User: The target is a putative acetyltransferase from Actinomycetes.

Target sequence: MRLRHTHELTDDDRAALFAFLDEAFAHDFEASDFDHALGGVHVIAEDSDGVVGHASVVQRQLIAGDDVHRVGYVEAVAVAARMRRRGIGDVLMSRIDEIVLAAYDLGALGASDDGRPLYLRRGWEPWTGPLGTLTPDGVVMTPDDDGGVLILRTRSTQHMDTAMRLLCDWRAGDVW

Starting binder: NEENLEAAEMLEAFWERILEMIEEYEANAGGDEEKRQFLLYDIKKAHRRFERQAERLRAAIAAA

Co-folded model of the target and the binder:
């Protein structure tokens, strides 16, 4: 496993990473999805043939009730189809969990059906409250995202009430 | 044009995947409620992403 901040990725590295993610998500991978995974730390698994796994952590500010939290938001978790069921996803998330626990108040992610069992097994848990985003025109609730966000608590958020409203910063594409 | 035709074929395949997800959701009608909630979330997300791609294709056809 390699850790790289986005600024350490060359243009060729980014092109290869995009191609890997696009293939891993069966071409259900938009430019906005890639953009969401940039600006933080990437955990990259490689073999002699190239990238076989990726996960990134980017910082977001989430508002739970009236409190703002510094959040490690996990994006673009993928394992090459040919390498699945060999524990690579677990190793990726082990490094992600370490980063979240050491550097952030809370981890969060929008779970896919493929990744959900892995995250739950590692102690990530559903946010049960209503989800929304803070737009330039104010708060907009996103009920279609309800139930899709998982969190990882840290020492400072052990007592967080998951039933509160959770707001994310606005962005293009899927806000969660 | 040829790019628009390819995009339409990709979009049709995407819709077929959504229909498969709906069939799975219906097959679990009496099953685990937590699993049913995750399936519903996945369907809503896929449908939203499908609509974004459909709008882009519609705009591309109008521009041609």
């Amino acid at each position: 496993m390699r850790l790289r901040h986005t600024h350490e990725l060359t243009d060729d590295d980014r092109a290869a990473l995009f191609a890997f993610l696009d293939e891993a998500f069966a071409h259900d991978f938009e430019a906005s999805d890639f953009d969401h995974a940039l600006g933080g730390v990437h955990v990259i698994a490689e073999d002699s043939d190239g990238v076989v796994g990726h996960a990134s952590v980017v910082q977001r500010q989430l508002i739970a009730g009236d409190d703002v939290h510094r959040v490690g938001y996990v994006e673009a978790v993928a394992v090459a189809a040919r390498m699945r069921r060999r524990g690579i996803g677990d190793v990726l998330m082990s490094r992600i969990d370490e980063i979240v626990l050491a550097a952030y108040d809370l981890g969060a992610l929008g779970a896919s059906d493929d990744g959900r069992p892995l995250y739950l097994r590692r102690g990530w848990e559903p946010w049960t409250g209503p989800l929304g985003t803070l737009t330039p025109d104010g708060v907009v609730m996103t009920p279609d995202d309800d139930g899709g966000v998982l969190i990882l608590r840290t020492r400072s958020t052990q007592h967080m009430d998951t039933a509160m409203r959770l707001l994310c910063d606005w962005r293009a594409g899927d806000v969660w | 044009n040829e790019e628009n035709l390819e995009a339409a074929e990709m979009l049709e395949a995407f819709w077929e995947r959504i229909l498969e997800m709906i069939e799975e959701y219906e097959a679990n009608a009496g099953g685990d409620e937590e699993k049913r909630q995750f399936l519903l979330y996945d369907i809503k997300k896929a449908h939203r992403r499908f609509e974004r791609q459909a709008e882009r294709l519609r705009a591309a056809i109008a521009a041609a």

Expert: Every structure here, and every gain, loss or tie in binding, is computed rather than measured.

User: Assume F14->N, R48->Y and R52->Q are introduced. Binder F14 rests against target D28, while R48 forms salt bridges with target D145 and D174, and R52 with E30 and D174. Is binding predicted to drop?

Expert: Yes, it is predicted to drop sharply, with no reliable bound structure. Losing two positive charges from an acidic patch is a plausible cause, though F14->N could contribute. The start remains the running best.

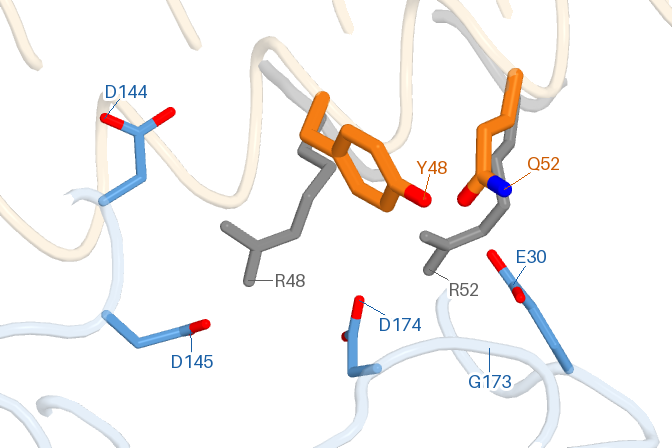
R48->Y and R52->Q overlaid on the starting pose near target E30, D145 and D174, with old side chains gray, new ones orange and target residues blue. These views use one predicted model apiece and draw its polar contacts as dashes; some don't hold up in repeat predictions, and the text doesn't count them.

User: Might a variant with F38->L, R48->K and R49->F be expected to bind more poorly? Binder F38 leans on target R116, and R49 pairs with target D28, E30, D33 and D174.

Expert: Yes, far poorer binding is expected, and no dependable pose emerges. Lysine keeps the charge at 48, but phenylalanine cannot replace R49's salt bridges, and leucine offers R116 no ring. Any of the three could matter.

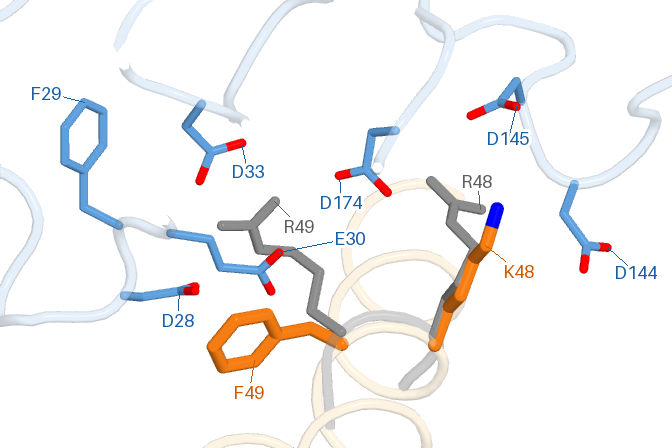
R49->F and R48->K on the starting pose, beside target D28, D33, D145 and D174.

User: Before I order K44->H with R49->Y, are they predicted to hurt binding? Binder K44 lies against target D144, and R49 sits among those four acids.

Expert: Yes, predicted binding suffers badly, leaving the binder's placement uncertain. Histidine is mostly neutral and tyrosine uncharged, so both probably weaken attraction to the target's carboxylates.

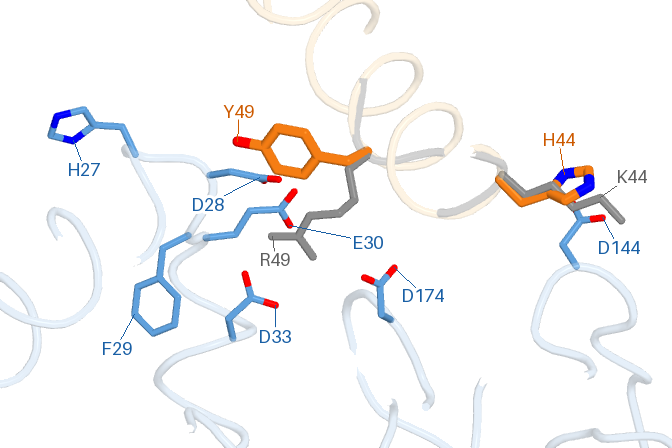
R49->Y and K44->H on the starting pose, near target D28, D33, D144 and D174.

User: Tell me whether F38->Y, R49->Y and R52->Q leave predicted binding better or worse than the running best. They change the ring against target R116 and two arginines that share target E30 and D174.

Expert: Much worse, with no credible complex predicted. I suspect the lost arginine charges, although these mutations aren't separated.

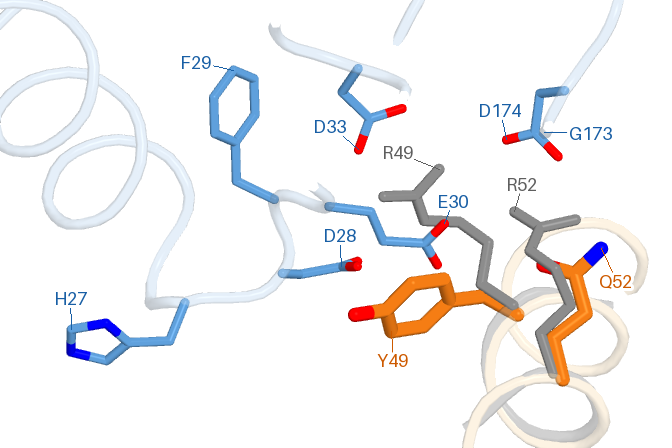
R49->Y and R52->Q on the starting pose, by target E30, D33 and D174.

User: Would E34->V with F38->Y tighten or loosen the modelled grip? Binder E34 only grazes target L120, and F38 contacts target R116.

Expert: Tighten it, in the prediction, making this the running best. Y38 still lies against R116, V34 has no lasting contact, and binder K44 gains a salt bridge to target D144. Shedding a negative charge may help against this acidic target, but neither mutation alone can be credited.

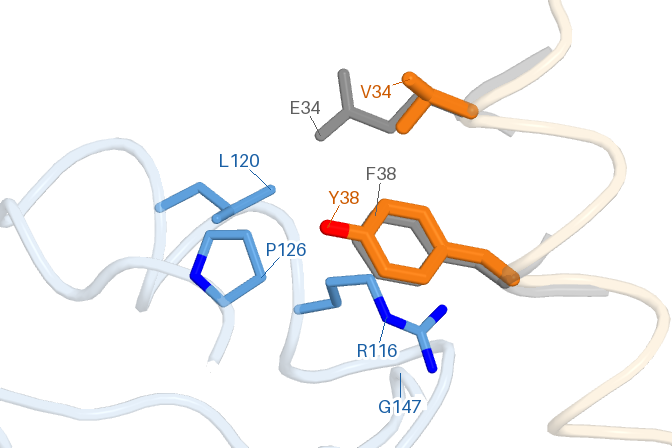
F38->Y and E34->V with target R116, L120 and G147.

User: Assume Y38->F and Y41->I come next. Binder Y38 touches target R116, and Y41 lies over target D145 and G148. Is binding predicted to drop?

Expert: No, it's predicted to rise, and both carry forward. F38 now touches target A111, D113 and R116, while I41 settles on G147 and G148. Binder V34 reaches target R116 and K35 pairs with D113, though the D42 bridge to target R116 and the R56 bridge to E30 are lost. Smaller side chains may let the second helix seat differently.

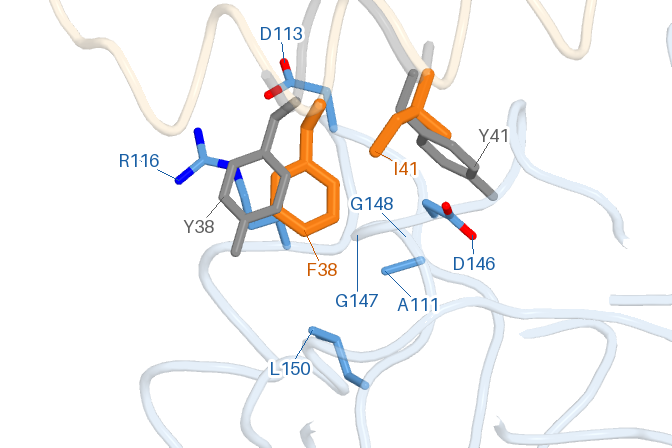
Y38->F and Y41->I among target A111, D113, R116, G147 and G148.

User: Might R17->Q, K44->R and R52->N be expected to weaken binding? Binder R17 brushes target A26 and D28, K44 bridges to target D144, and R52 pairs with E30 and D174 while touching G173.

Expert: Yes, much weaker binding is expected, without a trustworthy pose. Two positive charges disappear, and asparagine is probably too short to cover R52's contacts. The effect of K44->R itself stays unknown.

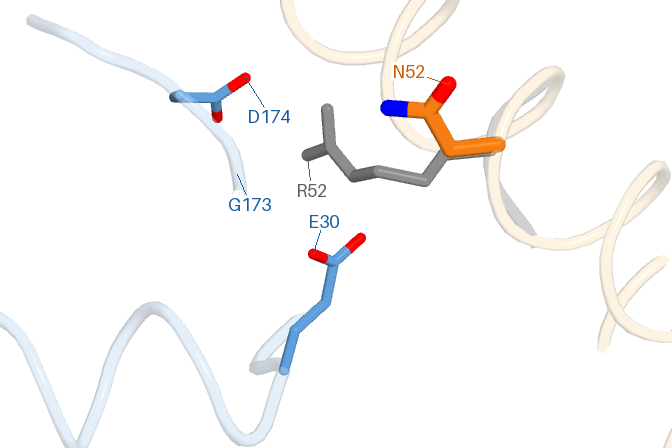
R52->N on the earlier design's pose, near target E30, G173 and D174.

User: Before I order K35->R with L39->F, do they hurt predicted binding? Binder K35 pairs with target D113, close to the positive R116, and L39 also touches D113.

Expert: Yes, severely, and no clear binding mode is predicted. Both replacements are bulkier and may crowd D113, and arginine could sit badly beside target R116.

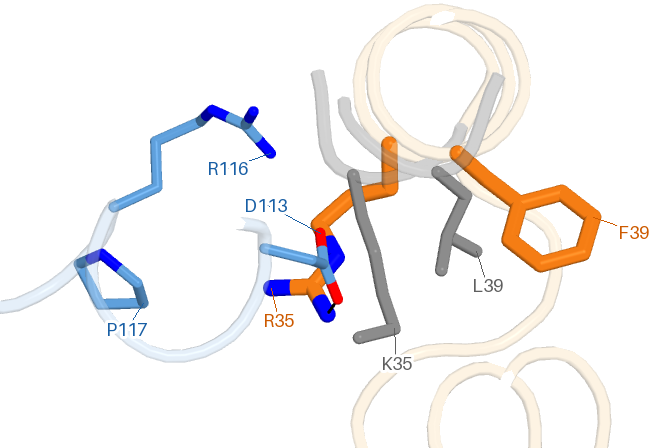
K35->R and L39->F beside target D113 and R116.

User: Tell me whether I41->Y alone is predicted to bind better or worse than the running best. Binder I41 sits on target G147 and G148.

Expert: Worse, so isoleucine stays. Y41 returns to target D145 and G148. Binder D42 regains its bridge to target R116 but again approaches the like-charged D113, while the V34 contact with R116 and the K35 bridge to D113 vanish. This single change suggests that a compact side chain fits the glycine loop better and influences how the helix sits.

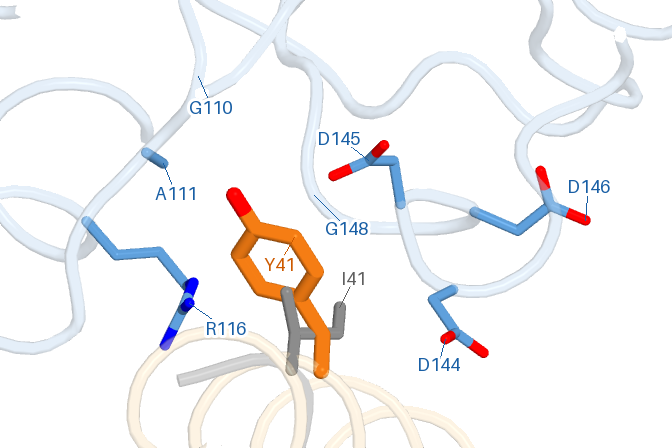
I41->Y near target D145, D146 and G148.

User: Would F14->H with E20->R tighten or loosen the modelled grip? Binder F14 rests on target D28, and E20 has no regular partner.

Expert: Neither, likely; the prediction is about level, so neither is kept. H14 only skims D28, R20 finds no partner, and binder R49 adds a hydrogen bond to the D28 backbone. Position 14 seems to tolerate another ring, unless the effects cancel.

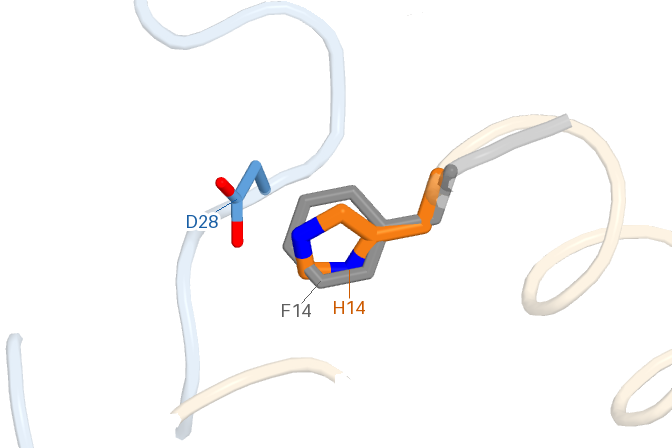
F14->H next to target D28.

User: Assume F38->L, R49->Y and R56->E are introduced. Binder F38 contacts target A111, D113 and R116, R49 bridges to D28, D33 and D174, and R56 is just within reach of E30. Is binding predicted to drop?

Expert: Yes, steeply, and no convincing complex is predicted. Every variant lacking R49 fares this way, though always with other mutations present. Here the ring at 38 also goes, and E56 may repel target E30.

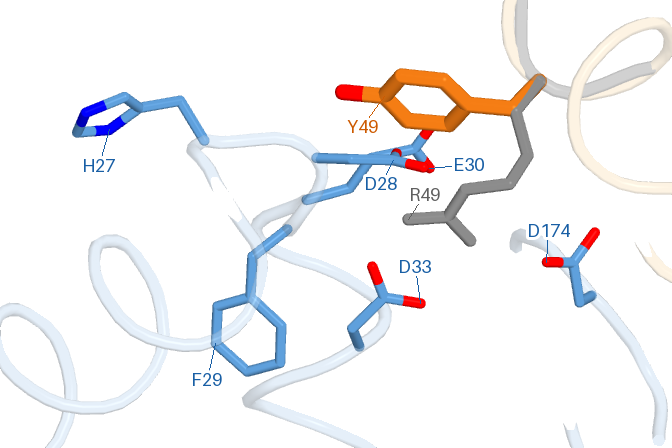
R49->Y on the earlier design's pose, among target D28, E30, D33 and D174.

User: Might the L39->Q variant be expected to bind more poorly? Binder L39 lies against target D113.

Expert: No; it should bind better by prediction, and it becomes the running best. Q39 hardly meets D113, binder F38 extends to target G148, and binder E24 no longer sits near D113's like charge. A flexible polar side chain probably suits the edge of a carboxylate better than a hydrophobic one.

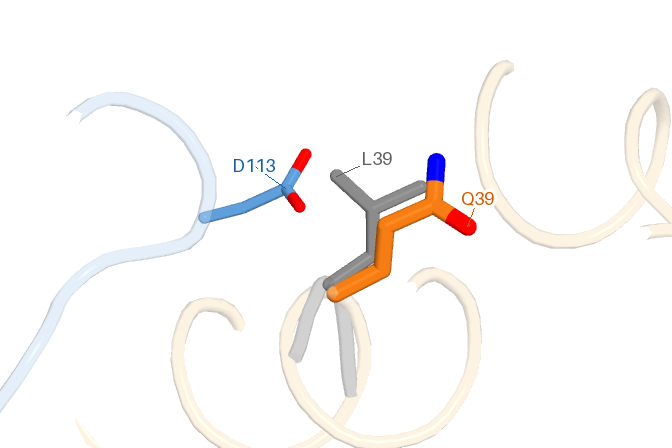
L39->Q beside target D113.

User: Before I order M10->Y with K35->R, are they expected to hurt binding? Binder M10 lightly touches target H27, and K35 bridges to target D113 while leaning on R116.

Expert: Yes, predicted binding suffers greatly, with no settled pose. Both variants carrying R35 behave this way, hinting that lysine fits better between D113 and R116, but each includes another enlarged side chain.

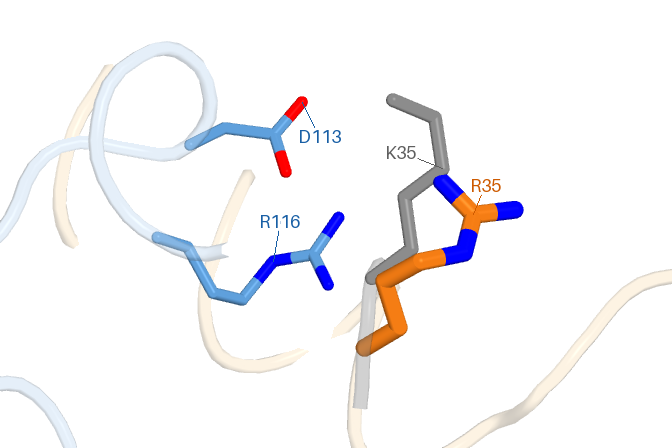
K35->R on the earlier design's pose, with target D113 and R116.

User: Tell me whether K44->Q leaves predicted binding better or worse than the running best. Binder K44 touches target D144 and forms a salt bridge with it.

Expert: Far worse; the prediction can't place the binder reliably. Glutamine is polar but uncharged, so this lone mutation points to the importance of lysine's positive charge beside D144.

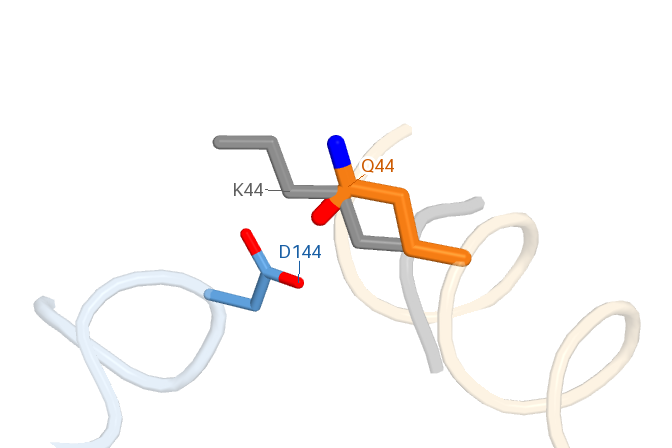
K44->Q near target D144.

User: Would Q37->N tighten or loosen the modelled grip? Binder Q37 has no consistent contact with the target.

Expert: Loosen it greatly, in a prediction that gives no firm pose. The contacts don't explain this. Asparagine is less favorable in helices than glutamine, so it might unsettle the second helix.

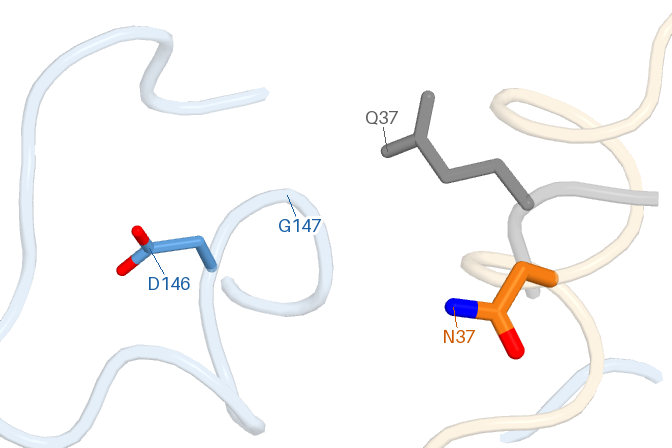
Q37->N on the earlier design's pose, near target D146 and G147.

User: Assume F38->Y and K45->Y are introduced. Binder F38 nestles among target A111, D113, R116 and G148, and K45 lies against target D174. Is binding predicted to drop?

Expert: Yes, it's predicted to fall a long way, with no dependable placement. Y38 appears in round five's improvement, so suspicion falls on losing K45's charge beside D174. However, the ring's surroundings have since changed and may no longer accommodate a hydroxyl.

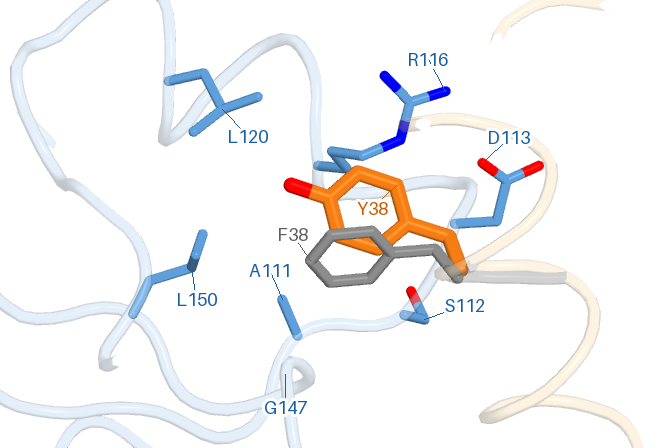
F38->Y on the earlier design's pose, among target A111, D113, R116 and L150.

User: Might a variant with N4->H, A13->Y and Q53->R be expected to bind more poorly? Binder N4 and A13 have no steady partners, and Q53 just grazes target D28 and E30.

Expert: No; it is expected to bind better, and all three are kept. R53 forms salt bridges with target D28 and E30, Y13 hydrogen-bonds to the backbone of target A26, and H4 makes no lasting contact. Binder F14 also reaches target H27, and R49 bonds to the D28 backbone while easing off E30. R53 and Y13 are the likeliest contributors, though neither is tested alone.

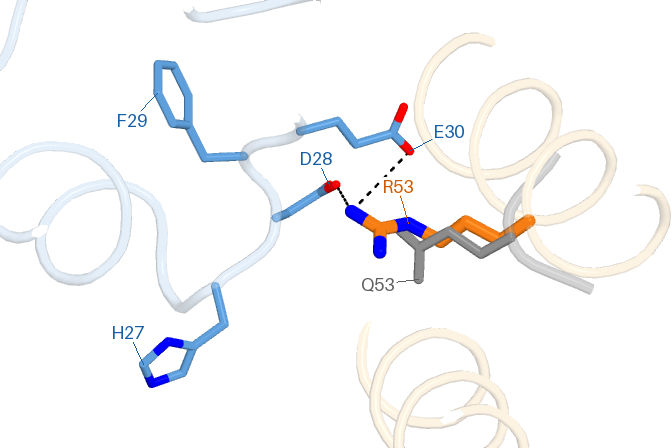
Q53->R beside target H27, D28 and E30.

User: Which design is best overall?

Expert: That one, predicted to bind far better than the start and with a confidently modelled interface. It carries N4->H, A13->Y, E34->V, L39->Q, Y41->I and Q53->R, with phenylalanine restored at 38.

Final binder: NEEHLEAAEMLEYFWERILEMIEEYEANAGGDEVKRQFQLIDIKKAHRRFERRAERLRAAIAAA

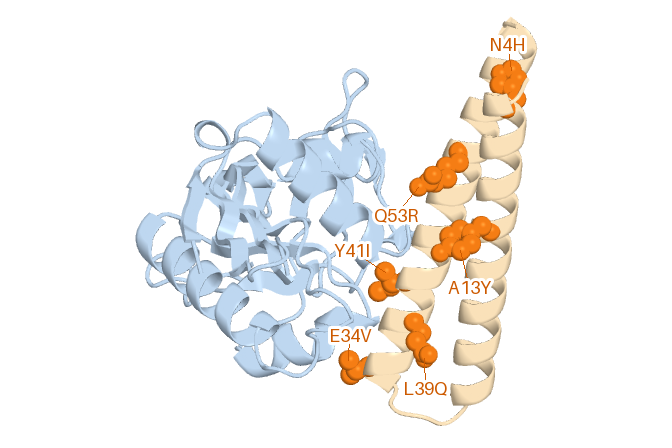
The final complex, with the target pale blue, the binder pale orange and side chains that differ from the start as orange spheres.

User: What does this target want from a binder?

Expert: The predictions favor a helix face rich in long, positive side chains. Binder R48, R49 and R52 converge on target D174, joined by K45, with R48 also reaching D145 and R49 reaching D28 and D33. Binder R53 pairs with target D28 and E30, R56 with E30, and K35 with D113, while K44 sits against D144.

Alongside these charges, they favor an aromatic ring at binder position 38 against target R116, a compact isoleucine at 41 on the glycine loop, and polar glutamine at 39 near D113. On the first helix, Y13 and F14 cover target A26 to D28.

They argue against neutralizing the basic residues, adding bulk at 35 and 39, and placing tyrosine at 41 or asparagine at 37. The evidence is most direct for positions 37, 39, 41 and 44, each changed alone; the rest comes from combined mutations and modelled contacts.